The starting design is an 80-residue minibinder that lays two helices against an EthD domain-containing protein from Pseudomonadota.

Target sequence: MSFAGTGVVAIWHDLLPEARDEFYEWHNREHMPERAAIPGFLRGRRYLALEAGPTYFNLYEADNVQVLGGQDYLSRLNTPTPWTQQSVKSYRNVARSICDVTYSDGVGQGAYLMTIRFDVIEQHHALVSNALRQRVLPGFVHGQGITGVHLCVADEAVSKVETAEKKARAEGTQIPAWIIIIEGCAADYVRDAGNACVAELQQLLDSQPGLLDTTLYQLEYTRCKTPGTAG

Starting binder: MVFEAIVEFRQRKLKDEEEQLAFIKKDVKEAEEKDKPDEMKNFLRGQYRRNLGKYNKVMKAYKKFAAKLKAERAANGESS

Folding the sequences together gives this model.
Amino acid sequence: MSFAGTGVVAIWHDLLPEARDEFYEWHNREHMPERAAIPGFLRGRRYLALEAGPTYFNLYEADNVQVLGGQDYLSRLNTPTPWTQQSVKSYRNVARSICDVTYSDGVGQGAYLMTIRFDVIEQHHALVSNALRQRVLPGFVHGQGITGVHLCVADEAVSKVETAEKKARAEGTQIPAWIIIIEGCAADYVRDAGNACVAELQQLLDSQPGLLDTTLYQLEYTRCKTPGTAG
Amino acid sequence: MVFEAIVEFRQRKLKDEEEQLAFIKKDVKEAEEKDKPDEMKNFLRGQYRRNLGKYNKVMKAYKKFAAKLKAERAANGESS
């Protein structure tokens, strides 16, 4: 498994153009280190879009989804720093899901990543999950240049919890329900695998057509938890 | 039954997209009223167009399944 744990926070957003420089200072110097310091958080990543779509994708990896619904994370979300409160006012078009990782295989973190967001009606959850985990996603793990393939399914109850940080954002937040992540060492390898995966998914979701949302990303920043370091 | 669940699911998705469009429309209106720089106005208008496209796809799916539900109810003797 190439994810560090079995729980993730997945965040897509745009940013007002005037806020770019302040966003990078805040996100690099305060926000990502703060998240990595939360007990049970393992790694944070920020990606920049290579194509049309939400400009930024953030991925926080944690031990499991229980950590992500726990008090250590909730207390941070309910007591955002003054810098966080100001910085998130410039976020736009926010989508955020707290997810269980229901499939993960691969050999490492790639510099390029495609997110594939989709919905599955409740009656089809088991069928779609089983097909993805047993047949579709394993077929991509050994693809040229691919380093990881993952299925993340939102925990709706945990994702819907109201927090002070959520209220500080200028708009409401969408909660994508099902996310496939394909990562690899080059954009063209990831795009090719992602497009092939979308084709398989479209056939699997034939009774639920046309709501696939894909974006190709490149890595800008990784913050790993620093072992044994105080403050 | 299945069509009813799909229609309800699509209605929730439409509501989510309408709420998002309302936020973006407020941003566009404010930028136009304050005569913000063209770069900001064009960015927000682009946001609106992208999210309107998402809304239209959800609406198309909704109409497809609403029509199937109506046809199913008519075949079963129910009011449309």

The binder's first helix runs from target Ile121 and Leu211 to the loops carrying target Glu171 and Arg92. Its second helix covers the target from Asp14 to Glu18. All structures and binding effects here are computed, and none is measured. Mutations are always in the binder, each set made on the best design so far.

## Mutant 1: Asp27Gln + Gln47Glu

Binder Asp27 forms a salt bridge with target Arg92, and binder Gln47 hydrogen-bonds to target Asp14. In the prediction, this mutant looks like a step backward.

No reliable placement emerges. Losing the bridge, or putting an acid beside target Asp14, could be responsible. The starting design stays.

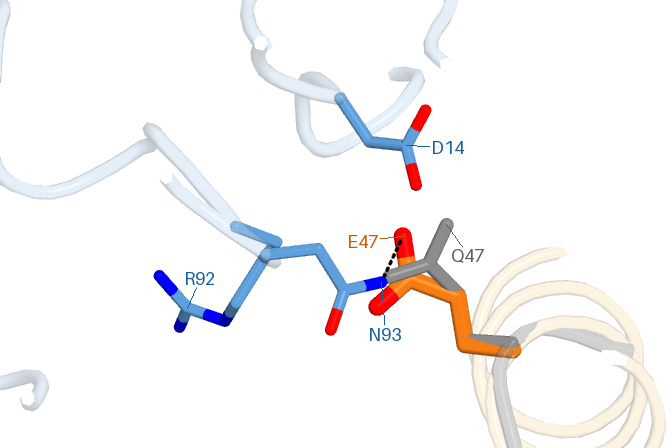
Gln47Glu near target Asp14, Arg92 and Asn93, with the old side chain gray, the new one orange and target residues blue. In every panel, a dashed line is a polar contact in that particular model; the text follows the consensus of the predictions, so the two can differ.

## Mutant 2: Lys13Ile + Phe23Ile

On the first helix, Lys13 pairs with target Asp119, and Phe23 rests against target Glu171 and Gly172. What follows for predicted binding is impairment.

The complex is too uncertain to read contacts from, though isoleucine supplies neither a charge nor a flat ring. Both mutations are dropped.

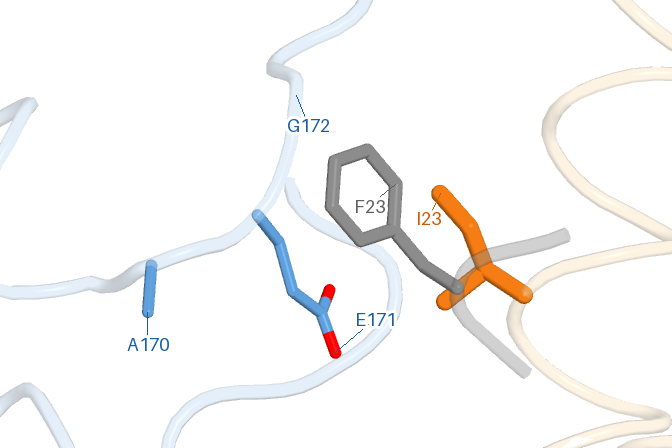
Phe23Ile beside target Ala170, Glu171 and Gly172.

## Mutant 3: Arg10Phe

Arg10, on the binder's first helix, leans on target Leu211. With Arg10Phe, the modelled complex seems far more tightly bound.

The ring touches both Leu211 and Pro209 of the target, a nonpolar patch that probably suits it better than a charged group. Although binder Gln20 loses its hydrogen bond to target Asn93, Phe10 is carried forward.

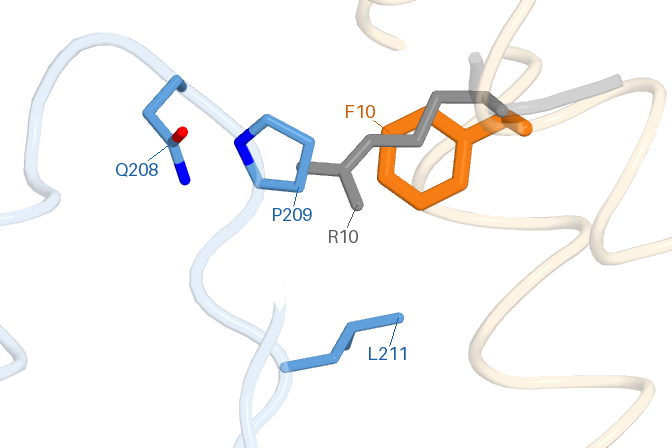
Arg10Phe with target Gln208, Pro209 and Leu211.

## Mutant 4: Phe23Tyr + Asp27Tyr

Binder Phe23 contacts target Glu171, while Asp27, a turn along, bridges to target Arg92. As computed, this mutant looks like a large step backward.

The tyrosines keep those neighbors, but the salt bridge is gone. That loss may explain the drop, as may the added bulk. Neither is kept.

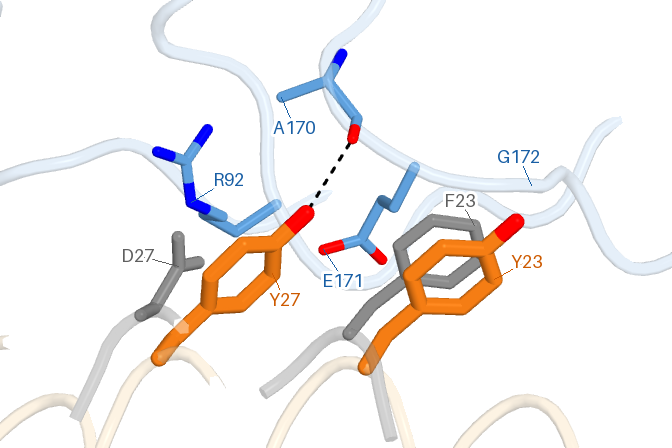
Phe23Tyr + Asp27Tyr among target Arg92, Ala170, Glu171 and Gly172.

## Mutant 5: Gln20Arg + Met40Arg

Binder Gln20 hydrogen-bonds to target Glu171, and Met40, on the second helix, covers target Leu16, Pro17 and Glu18. The predicted effect on binding is enhancement.

Arg20 forms a salt bridge with target Glu171 and hydrogen-bonds to target Asn93 and the backbone of Val94 and Gly172. Arg40 pairs with target Glu18 and still touches Leu16. Each arginine meets an acid, so either could contribute. Both are carried forward.

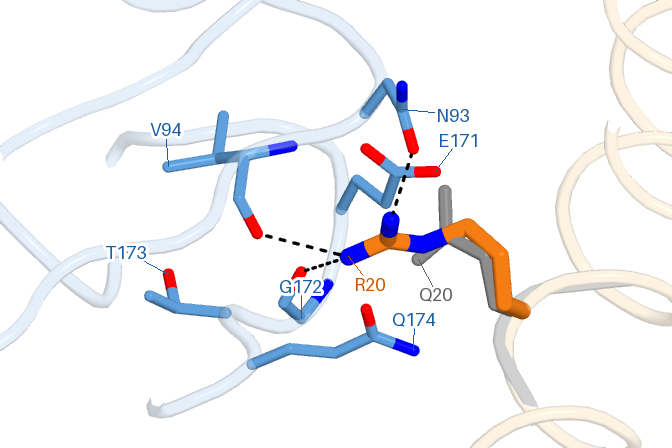
Gln20Arg with target Asn93, Val94 and Glu171 through Gln174.

## Mutant 6: Ala5Leu + Ile6Asn

Early in the first helix, Ala5 grazes target Gln123, and Ile6 nestles against target Ile121, Gln208 and Pro209. With both replaced, the modelled complex seems far more loosely bound.

The binder shifts, Leu5 finds no lasting partner, and Asn6 retains only target Pro209. A polar amide probably suits this patch poorly, though its effect is not isolated. The pair is discarded.

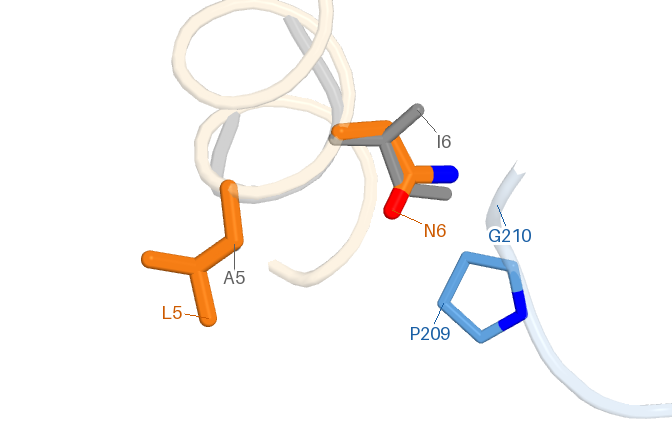
Ala5Leu + Ile6Asn near target Pro209 and Gly210, with the old binder laid onto the new pose.

## Mutant 7: Glu17His + Arg20Ala

Binder Glu17 hydrogen-bonds to target Gln174, and binder Arg20 links the target's Asn93 and Glu171 loops. This mutant looks like a predicted setback.

Neither new side chain holds a contact, and binder Arg50 loses its bridge to target Asp14. Removing the Arg20 network is a likely cost. The best design so far is unchanged.

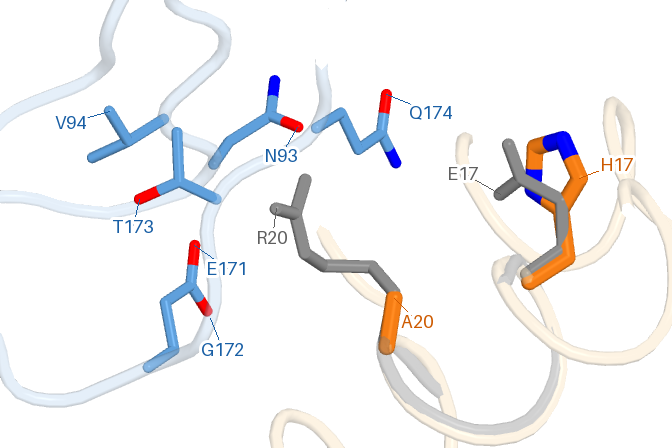
Glu17His + Arg20Ala with target Asn93, Val94 and Glu171 through Gln174.

## Mutant 8: Leu44His + Gln47Asn

On the second helix, Leu44 only brushes target Leu16, and Gln47 hydrogen-bonds to target Asp14. What follows is stronger predicted binding.

His44 remains peripheral, while binder Asn47 and Asn51 both hydrogen-bond to target Asn93. The shorter amide may fit this polar site better, although the mutations are not tested apart. Both are kept, despite lost contacts between the first helix and target Pro209.

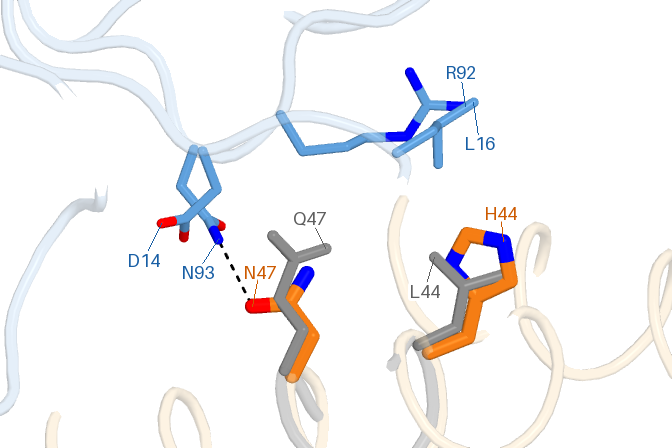
Leu44His + Gln47Asn near target Asp14, Leu16, Arg92 and Asn93.

## Mutant 9: Phe9Lys + Arg40Tyr

Binder Phe9 lies against target Asp119 and Leu211; binder Arg40 touches target Leu16 and pairs with Glu18. With these mutations, the computed complex seems much more loosely bound.

Lys9 meets target Asp119 and Ile121 without forming a salt bridge, and Tyr40 merely touches target Glu18. Lost nonpolar contact and lost charge pairing could both matter. Neither mutation stays.

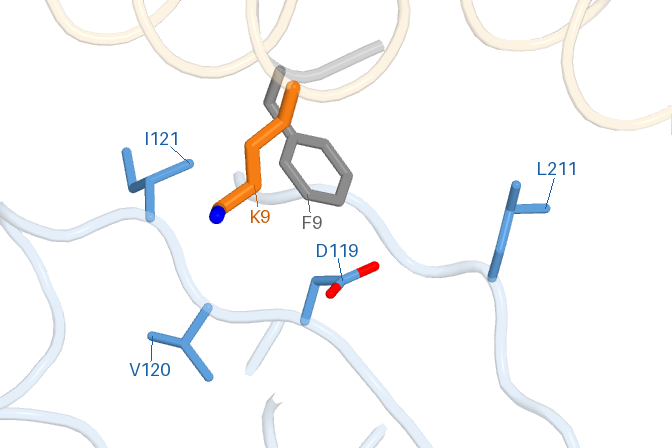
Phe9Lys with target Asp119, Val120, Ile121 and Leu211.

## Mutant 10: Arg20Tyr + Glu39Phe

Binder Arg20 holds target Glu171 and the backbone of two loops, while binder Glu39 sits against target Pro17. The prediction looks like a step backward.

Tyr20 hydrogen-bonds to target Asn93 and Glu171, and Phe39 touches target Pro17 and Glu18. However, target Glu171 loses its salt bridge and now lies near binder Asp27, a plausible repulsion. The mutant is set aside.

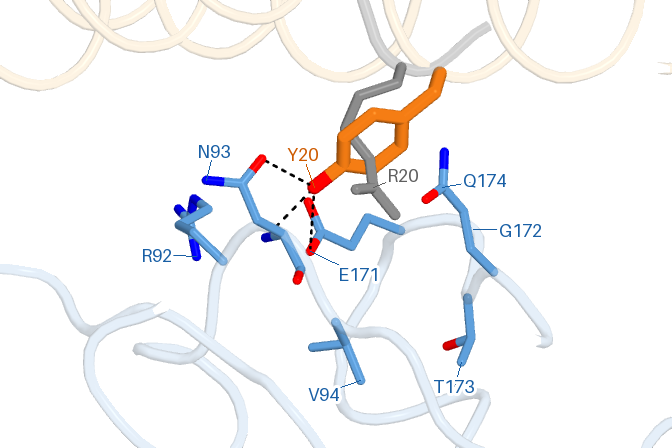
Arg20Tyr among target Arg92 through Val94 and Glu171 through Gln174.

## Mutant 11: Lys13Tyr

Binder Lys13 makes a salt bridge with target Asp119. The computed consequence of replacing it is impaired binding.

Tyr13 contacts target Leu211 instead, and the first helix regains target Pro209. That packing apparently cannot repay the lost bridge and the lost bond from binder Asn51 to target Asn93. Lys13 stays.

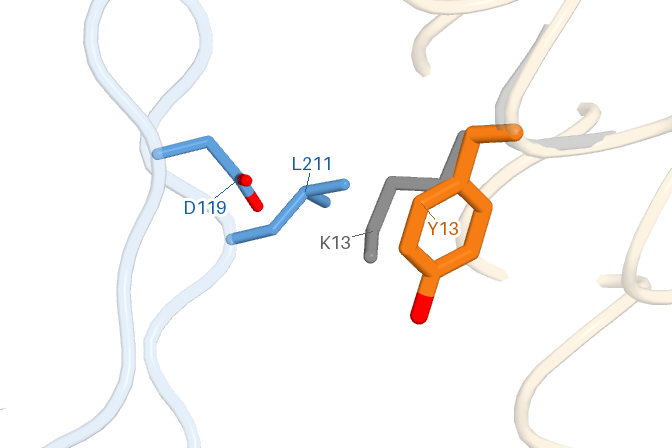
Lys13Tyr with target Asp119 and Leu211.

## Mutant 12: Phe23Arg + Phe65Leu

Binder Phe23 fits against target Arg92, Ala170 and Glu171; Phe65, on the second helix, touches target Ser207. With both changed, the modelled complex seems more loosely bound.

Arg23 bonds to the backbone of target Ala170 but brings positive charge near target Arg92, and Leu65 has no stable contact. Either could hurt, and both are dropped.

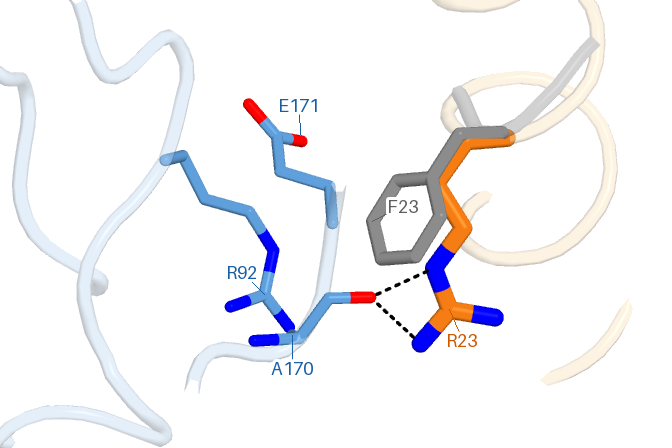
Phe23Arg beside target Arg92, Ala170 and Glu171.

## Mutant 13: Phe23Asn + Asp27Tyr

Binder Phe23 and Asp27 both engage target Arg92, by packing and by charge respectively. This mutant looks like a loss in predicted binding.

Asn23 falls out of contact, while Tyr27 touches target Arg92 and hydrogen-bonds to Glu171. That seems a poor exchange for the original ring and salt bridge, which are retained.

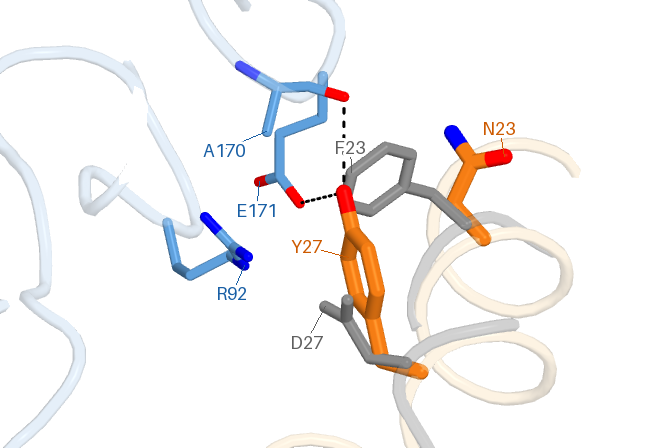
Phe23Asn + Asp27Tyr with target Arg92, Ala170 and Glu171.

## Mutant 14: Phe43Glu

Phe43, on the binder's second helix, spans target Asp14 through Pro17 and reaches Arg92. What follows for predicted binding is severe impairment.

Glu43 keeps only target Pro17, which binder Glu39 no longer touches. A smaller, charged side chain probably cannot replace the ring's broad nonpolar cover. Phe43 stays.

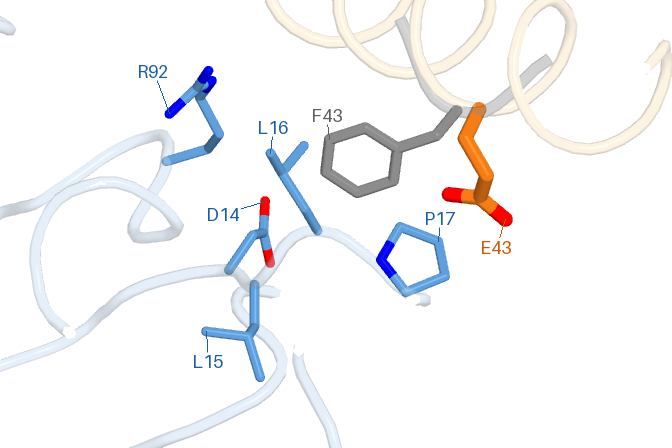
Phe43Glu against target Asp14, Leu15, Leu16, Pro17 and Arg92.

## Mutant 15: Ile6Leu + Phe10Ile

Binder Ile6 touches target Ile121, and binder Phe10 touches target Leu211. With this pair of mutations, the modelled complex seems about as tightly bound.

Leu6 reaches target Ile121, Gln208 and Pro209, while Ile10 meets target Pro209. The patch may tolerate different nonpolar shapes, or a gain may offset a loss. The pair is not adopted.

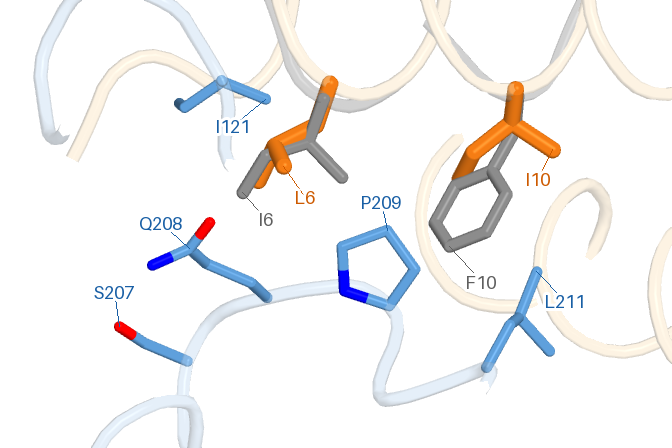
Ile6Leu + Phe10Ile near target Ile121, Gln208, Pro209 and Leu211.

## Mutant 16: Glu17Tyr + Phe65Trp

Binder Glu17 hydrogen-bonds to target Gln174, and binder Phe65 rests on target Ser207. Honestly, the prediction looks like a wash.

Tyr17 only skims target Gln174, and Trp65 moves to target Gln208. Binder Arg20 picks up a hydrogen bond to target Gln174, perhaps compensating. Neither mutation is carried forward.

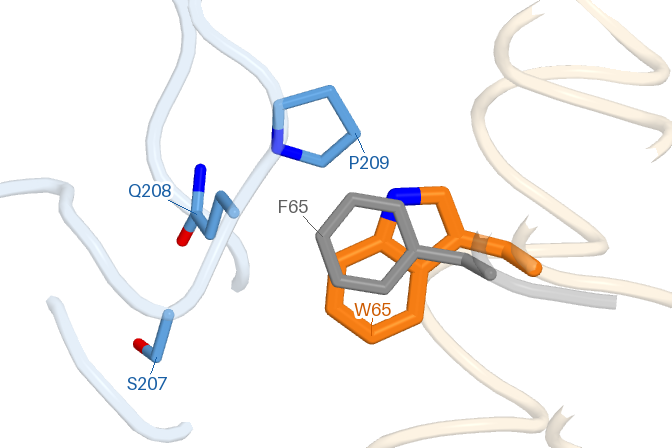
Phe65Trp with target Ser207, Gln208 and Pro209.

## The final design and what the target favors

The best design overall is mutant 8, which carries Arg10Phe + Gln20Arg + Met40Arg + Leu44His + Gln47Asn. It is predicted to bind far better than the start, with a confidently modelled interface.

Final binder: MVFEAIVEFFQRKLKDEEERLAFIKKDVKEAEEKDKPDERKNFHRGNYRRNLGKYNKVMKAYKKFAAKLKAERAANGESS

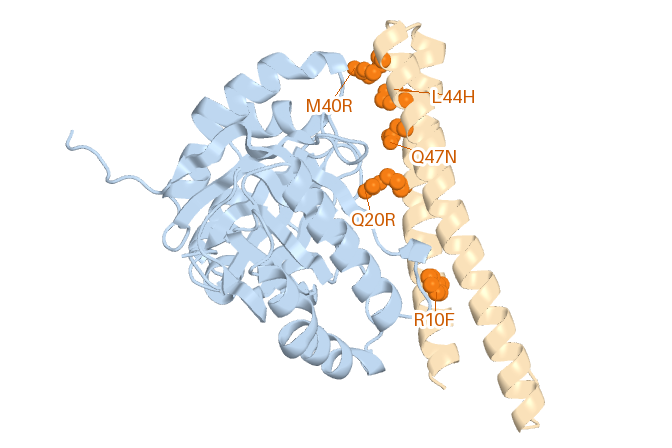
The final complex, with the target pale blue, the binder pale orange and side chains that differ from the start as orange spheres.

The predictions favor nonpolar side chains at binder positions 6, 9 and 10, facing target Ile121 and Leu211. They also favor phenylalanine at 43, over the target's Asp14 to Pro17 stretch, and at 23, beside target Arg92.

Around these, they favor matched charges: binder Lys13, Arg20, Asp27 and Arg40 opposite target Asp119, Glu171, Arg92 and Glu18, respectively. Binder asparagines at 47 and 51 add hydrogen bonds to target Asn93. The evidence is cleanest for binder Phe10, Lys13 and Phe43, whose positions are each mutated alone, while positions 17 and 65 appear to allow some variation.

The predictions argue against putting polar or charged groups at the nonpolar anchors, placing like charges together, and trading a salt bridge for tyrosine, even when the ring adds contacts.